# Fitting a minibinder to the strand edge of a bacterial transcriptional regulator

An exposed β-strand offers backbone hydrogen bonds to any strand that lies beside it, but the partner must also accommodate the surrounding side chains. On this target, a bacterial transcriptional regulator, those include acidic, basic and hydrophobic groups from a sheet and a neighboring helix. The partner here is a 77-residue minibinder.

All structures and outcomes are computed rather than measured, with each mutation judged by how a structure prediction model scores the interface.

Target sequence: MVKRTPKRRSIIKTVDEEYKLTKPRKGAKLRREVWQSEDGEVVRYNLAYINHRICGRDNGRVLGYDNSHEGHHRHFMGSVEPVLFDSYETIVQRFEDEPAGMWRKEDEQAKSQGYRGHRNR

Starting binder: MSEKEILAVQIAQIRIRLPNGEEVEIDREVTQRVPESEDLEDLEKISDPTDGLLGGVFPDYEILSLSQEFVRAEDLQ

Co-folded model of the target and the binder:
Amino acid sequence: MVKRTPKRRSIIKTVDEEYKLTKPRKGAKLRREVWQSEDGEVVRYNLAYINHRICGRDNGRVLGYDNSHEGHHRHFMGSVEPVLFDSYETIVQRFEDEPAGMWRKEDEQAKSQGYRGHRNR
Amino acid sequence: MSEKEILAVQIAQIRIRLPNGEEVEIDREVTQRVPESEDLEDLEKISDPTDGLLGGVFPDYEILSLSQEFVRAEDLQ
């Protein structure tokens, strides 16, 4: 039996950010969490756009990127898929770029529903 | 490294205007590790509450109003 000695690095949470968007996107929240080893390597991350008004699954995660369960994953509206990992910085850029398009779609759907007659109004 | 660290929480209220004229109101909380001896008033002087995700998700905006304070995380619970 091969005995593995765990690495001696301490891992600390170096980034913990939360943003609640109170207008116009009531209920929208952005989250960024990062854990790094002593040499500055990012070993764990969690990036999330949460809105319980839009997504009732996955704790309200409309969009997310994390590596908390073997490998790197993208969460979208309750589904989870593996993603190719190049760097943490690339993942952050993807996360930062996507909400604007989602917000445009949400706004277009809200106008459509308010403009068109609703079946059960 | 020789000094114990605590968690400090920046609490900020930010209002911005986007290029399309939309106003966004944001409550920001950022937790950071600081030495136990850190003076939270000094953190306020040097901190930019609009950095981090805000600048990435909203790459172009005008700040309409901004306030912030720092508290120890243990005082929030």
């Amino acid at each position: 039996m091969v005995k593995r000695t765990p690495k001696r690095r301490s891992i600390i949470k170096t980034v913990d950010e939360e943003y609640k968007l109170t207008k116009p996107r009531k209920g929208a929240k952005l989250r960024r969490e990062v854990w790094q080893s002593e040499d500055g390597e990012v070993v764990r991350y969690n990036l999330a756009y949460i809105n319980h008004r839009i997504c009732g699954r996955d704790n309200g995660r409309v969009l997310g990127y994390d590596n908390s369960h073997e490998g790197h994953h993208r969460h979208f509206m309750g589904s989870v898929e593996p993603v190719l990992f190049d760097s943490y910085e690339t993942i952050v850029q993807r996360f930062e770029d996507e909400p604007a398009g989602m917000w445009r779609k949400e706004d277009e759907q809200a106008k459509s529903q308010g403009y068109r007659g609703h079946r059960n109004r | 490294m020789s000094e114990k660290e605590i968690l400090a929480v920046q609490i900020a209220q930010i209002r911005i205007r986007l290029p399309n004229g939309e106003e966004v109101e944001i409550d920001r909380e950022v937790t950071q590790r600081v030495p136990e001896s850190e003076d939270l008033e000094d953190l306020e002087k040097i901190s930019d509450p609009t950095d981090g995700l805000l600048g990435g998700v909203f790459p172009d905006y005008e700040i309409l109003s901004l306030s912030q304070e720092f508290v120890r995380a243990e005082d929030l619970q």

Each mutant is compared with the reference, meaning the best design so far. Mutations always refer to the binder.

## 1. V24R

Val24, in the binder's second strand, grazes target Leu21, Lys23 and Pro24. The mutant is inferior by the score. Arginine rests against target Pro24 but approaches Arg25, and binder Glu25 loses its backbone pairing with target Lys23. Charge repulsion probably unsettles this end of the strand.

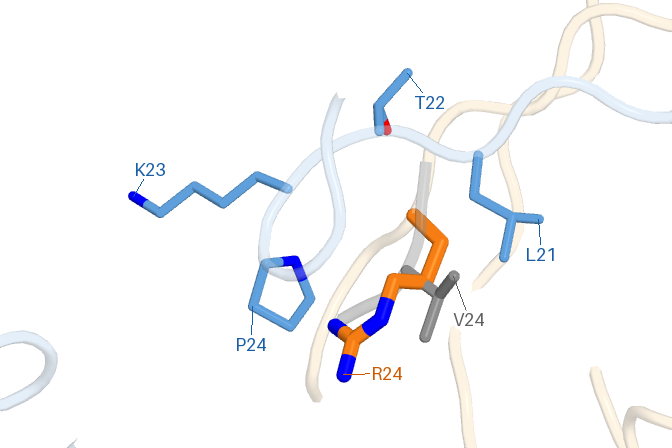
V24R beside target Leu21, Thr22, Lys23 and Pro24, with the old side chain gray, the new one orange and target residues blue. Throughout, dashed lines are the polar contacts of just the one model drawn; the discussion ignores those that don't recur across predictions.

## 2. D51N

Binder loop residue Asp51 makes a backbone hydrogen bond with target Tyr19. Asparagine leaves the score about the same. The bond persists, suggesting that the negative charge is dispensable.

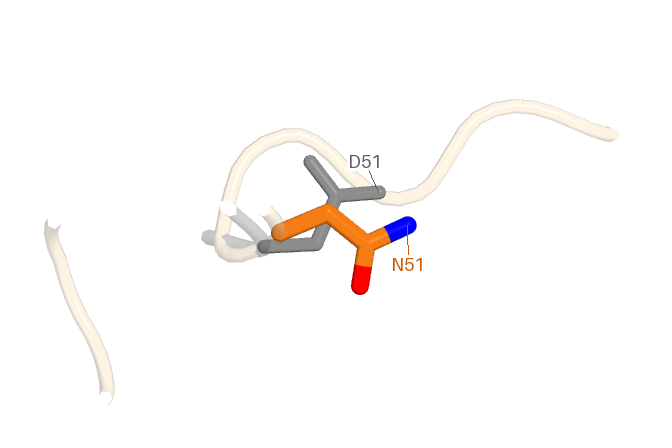
D51N, with no target residue near enough to draw.

## 3. L53I

In the same loop, Leu53 nestles among target Tyr19, Arg32, Phe95 and Glu96, with backbone hydrogen bonds to Glu17 and Tyr19. By the score, isoleucine is far inferior. It reaches target Leu30 but loses Phe95 and those hydrogen bonds. Branching next to the backbone may keep the loop from seating properly.

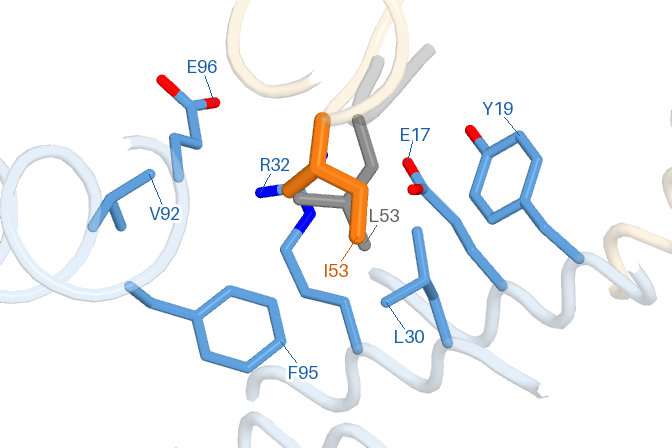
L53I among target residues including Glu17, Tyr19, Arg32 and Phe95.

## 4. E25K

Binder Glu25 pairs its strand backbone with target Thr22 and Lys23 and lies against the latter. The charge reversal proves inferior by the score. Lysine keeps the bonds to Thr22 but loses Lys23, plausibly because two positive side chains make poor neighbors.

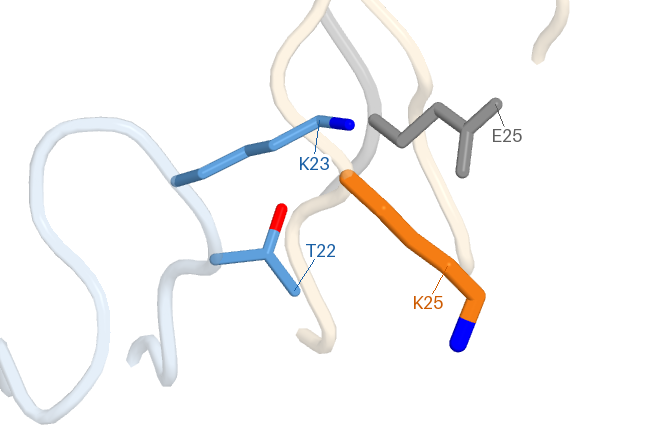
E25K beside target Thr22 and Lys23.

## 5. L53M

This mutation again replaces the loop leucine lying between target Tyr19 and Phe95. Methionine is inferior by the score. It retains those neighbors and adds target Leu30 and Arg31, but loses Glu96 and the hydrogen bond to Tyr19. Both replacements are hydrophobic, so leucine's shape appears to matter.

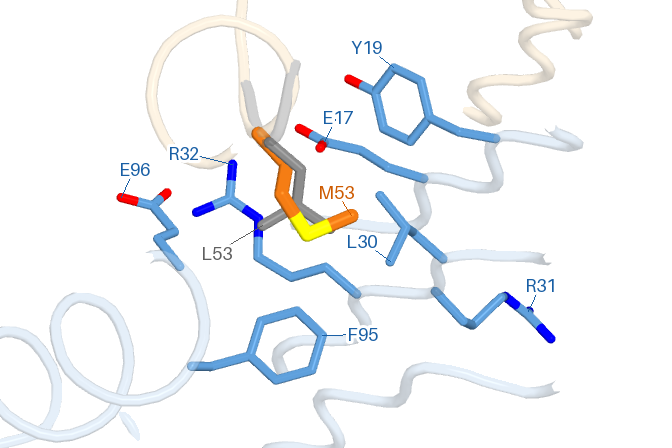
L53M among target residues including Tyr19, Leu30, Arg31 and Phe95.

## 6. G52R

Binder loop residue Gly52 only brushes target Glu17, Tyr19, Arg32 and Glu96. The score marks this mutant as far inferior. Arginine forms salt bridges with target Glu89 and Glu96, yet binder Leu53 loses its backbone bonds to target Glu17 and Tyr19. The added bulk likely displaces the loop, costing more than the ion pairs return.

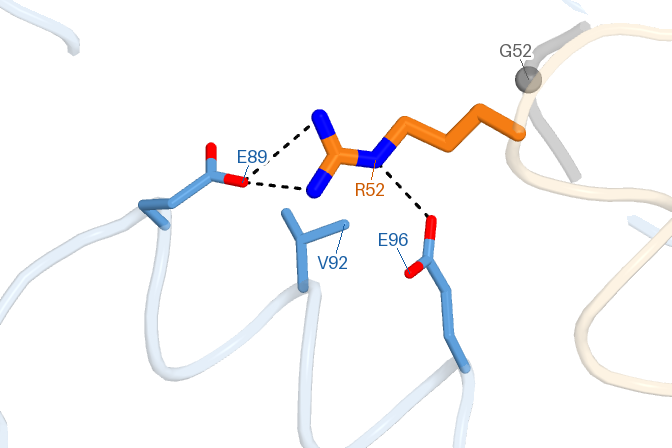
G52R near target Glu89, Val92 and Glu96, with the old binder overlaid on the new pose.

## 7. E29H

Glu29, in the binder's second strand, pairs with the backbone of target Glu18, bringing their negative side chains close. Histidine is superior by the score, and this mutant becomes the reference. The pairing survives without the like-charge encounter, so relief of repulsion is the likely cause.

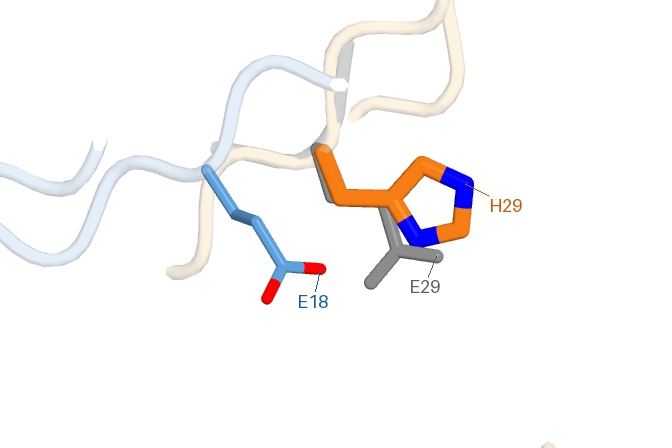
E29H opposite target Glu18.

## 8. V30R

Next along the binder strand, Val30 leans against target Glu17. The mutant is level with the reference by the score and is not kept. Arginine adds a salt bridge to Glu17, but binder Asp51 now sits near that same acid, perhaps offsetting the gain.

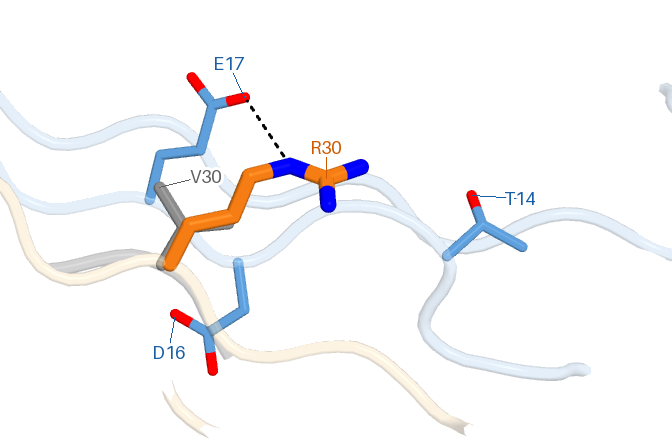
V30R beside target Thr14, Asp16 and Glu17.

## 9. E5I

Glu5, in the binder's first strand, has no lasting contact with the target. The score is essentially unchanged, and the reference stands. Isoleucine also stays unengaged, and a new contact between binder Arg33 and target Ile12 brings no evident benefit.

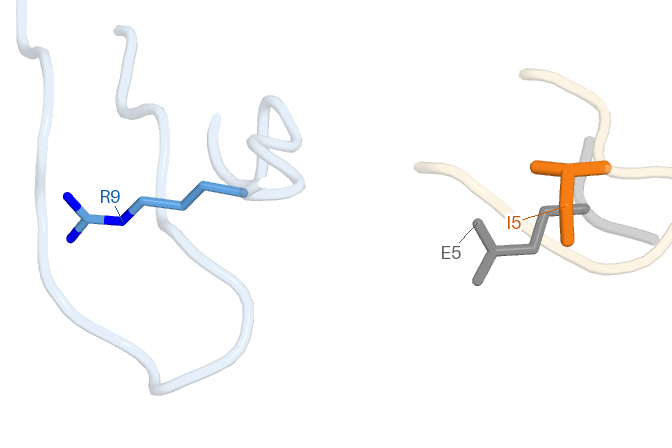
E5I near target Arg9.

## 10. K4R

Binder Lys4 lies in a loop outside the interface. Arginine is equivalent by the score and is not adopted. It preserves the charge and likewise finds no steady partner.

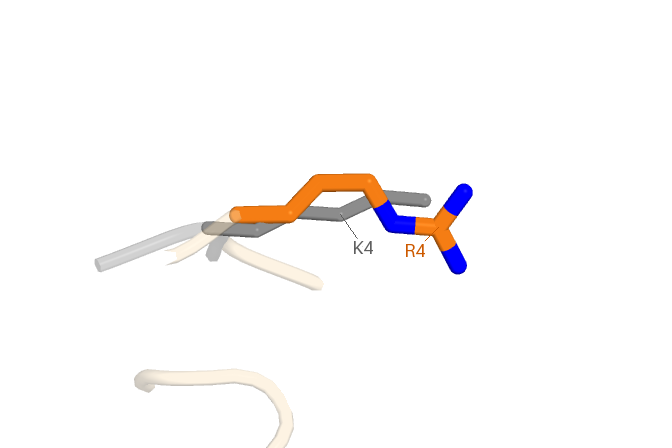
K4R, with no target residue within drawing range.

## 11. E5K

The binder's unengaged Glu5 now has its charge reversed. The score again holds steady, so glutamate stays. Lysine makes no persistent contact either, and the position seems indifferent to acidic, basic or hydrophobic character.

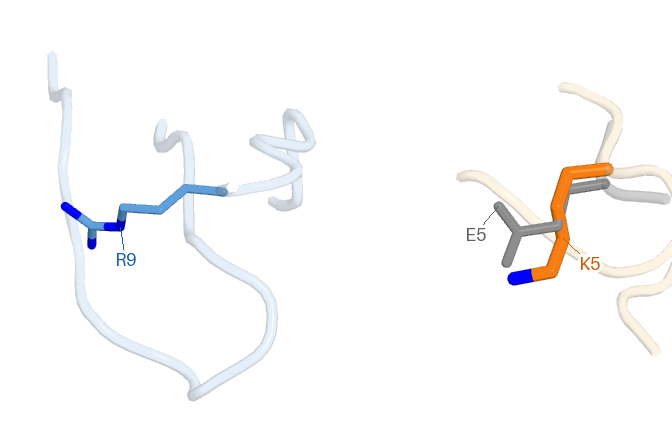
E5K near target Arg9.

## 12. V57A

Binder loop residue Val57 sits against target Leu30, Glu96 and Trp103. The alanine mutant is superior by the score and becomes the reference, retaining E29H.

Alanine only skims those residues, and the binder shifts. Its Glu23 replaces Glu25 as the backbone partner of target Thr22, indicating a two-residue slide in strand register, while binder Val24 meets target Tyr19. The smaller side chain may permit a better overall fit at the price of local packing.

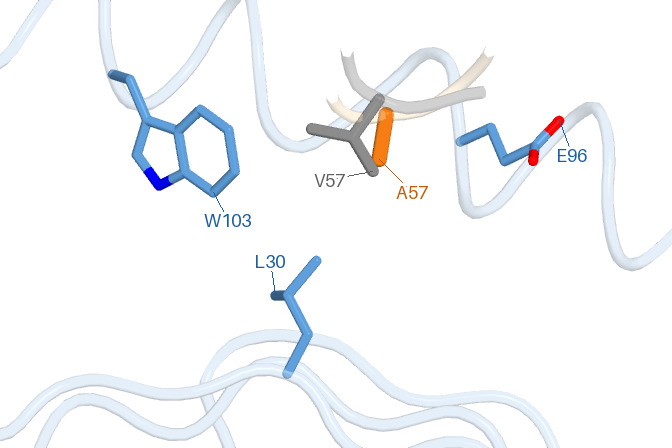
V57A beside target Leu30, Glu96 and Trp103.

## 13. R28K

In the shifted strand, binder Arg28 forms a salt bridge with target Glu17 but lies near target Arg32. Lysine is comparable by the score and is not kept. It still touches Glu17, while both the salt bridge and the like-charge encounter disappear, losses that may cancel.

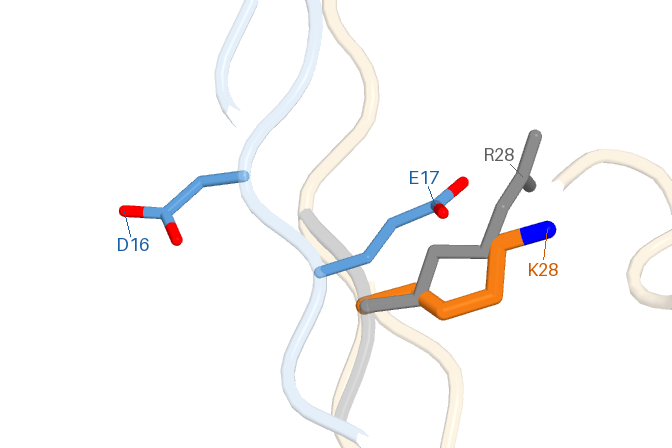
R28K beside target Asp16 and Glu17.

## 14. E22M

Early in the binder's second strand, Glu22 contacts target Pro24 and forms a salt bridge with Arg25. By the score, methionine is superior, and it joins the reference.

It exchanges those contacts for target Trp103, whose aromatic ring suits a flexible nonpolar side chain. The binder loop also adjusts: Leu54 takes over from Leu53 in hydrogen bonding to target Tyr19, and binder Gly52 gains a backbone bond to target Arg32. Both the new packing and this rearrangement may contribute.

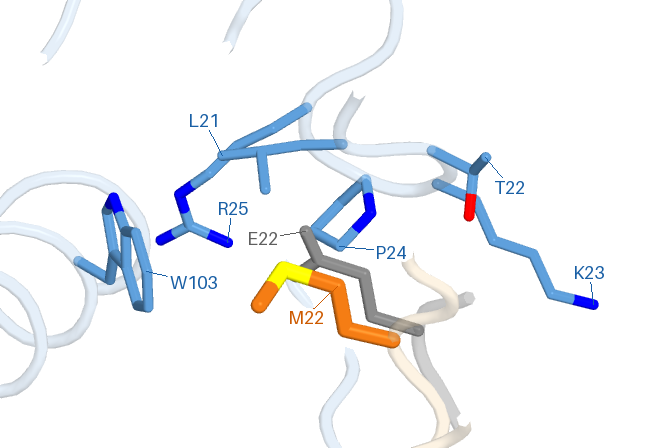
E22M with target residues including Pro24, Arg25 and Trp103.

## 15. L7F

Leu7, in the binder's first strand, touches target Ile12. The score does not separate the mutant from the reference, so leucine remains. Phenylalanine makes the same contact, and its ring apparently adds little.

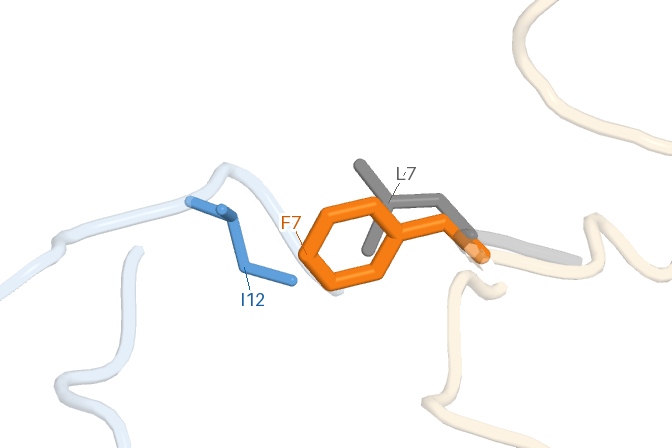
L7F beside target Ile12.

## 16. N20D

Binder loop residue Asn20 has no stable partner on the target. Aspartate scores about the same and is not retained. It lies near target Asp107, but any repulsion seems too weak to matter.

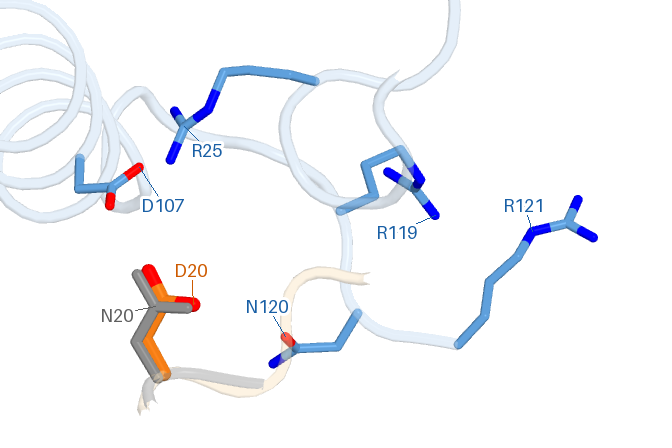
N20D with target residues including Arg25, Asp107 and Arg119.

## 17. R28D

This mutation reverses the charge of binder Arg28, the salt-bridge partner of target Glu17. The result is on a par with the reference by the score, and arginine stays. Aspartate touches Glu17 despite their like charges, and the unfavorable approach to target Arg32 is gone. Together with R28K, this suggests little net charge preference here.

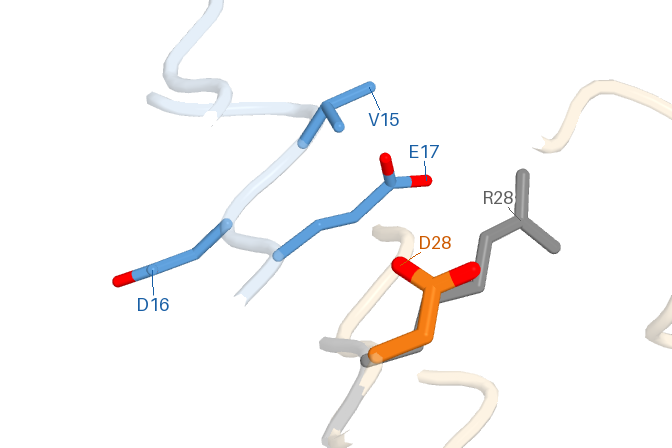
R28D beside target Val15, Asp16 and Glu17.

## 18. D27N

Binder Asp27 now pairs its strand backbone with target Glu18. Asparagine makes no appreciable difference to the score and is not carried forward. The pairing persists, as expected for a bond between main-chain atoms.

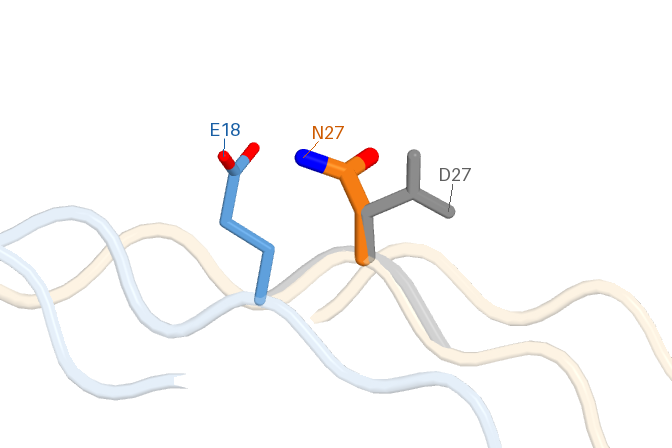
D27N opposite target Glu18.

## 19. L54I

Binder loop residue Leu54 lies among target Tyr19, Arg32, Leu47, Phe95 and Glu96, with a backbone bond to Tyr19. Isoleucine is equivalent by the score, leaving the reference in place. Only the Leu47 contact is lost. Unlike L53I, this mutation preserves the hydrogen bond, which may explain its tolerance.

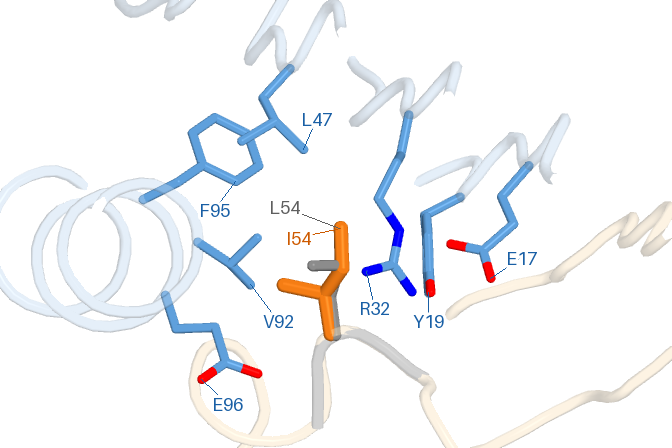
L54I among target residues including Tyr19, Arg32, Leu47 and Phe95.

## The resulting design

The best design carries E22M, E29H and V57A. It is far superior to the start by the score, and its interface is predicted with confidence.

Final binder: MSEKEILAVQIAQIRIRLPNGMEVEIDRHVTQRVPESEDLEDLEKISDPTDGLLGGAFPDYEILSLSQEFVRAEDLQ

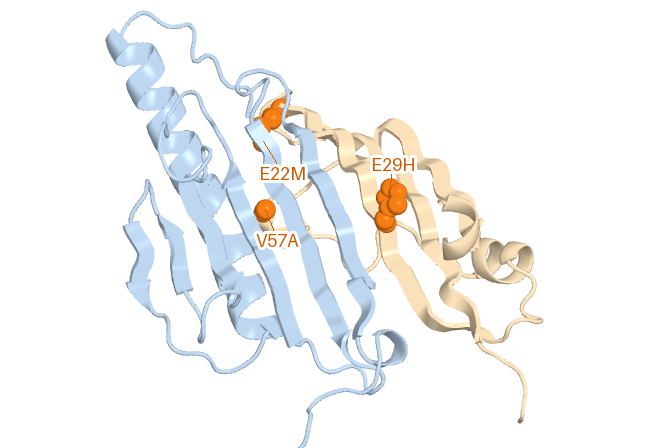
The final complex, with the target pale blue, the binder pale orange and the mutated side chains as orange spheres.

## What this target wants from a binder

The predictions favor a strand paired along the target's edge, with binder positions 23, 25, 27, 29 and 31 bonding to target Thr22, Lys20, Glu18, Asp16 and Thr14. Although these are backbone bonds, side chains can still matter: histidine is preferred to glutamate at position 29, facing the target's acidic stretch.

They also favor nonpolar cover for the target's aromatic residues. Binder Val24, Ile26, Leu53, Leu54 and Phe58 gather around target Tyr19, while binder Met22 and Phe58 reach target Trp103. The binder loop does best with glycine at 52, leucine at 53, leucine or isoleucine at 54 and a small alanine at 57, and it keeps a backbone bond to target Tyr19.

The changes to avoid, all modelled before the register shift, are positive residues at binder positions 24 and 25 near target Lys23 and Arg25, arginine at binder position 52, and isoleucine or methionine at 53. Added salt bridges bring no predicted advantage by themselves; the predictions favor a well-seated loop and intact backbone pairing.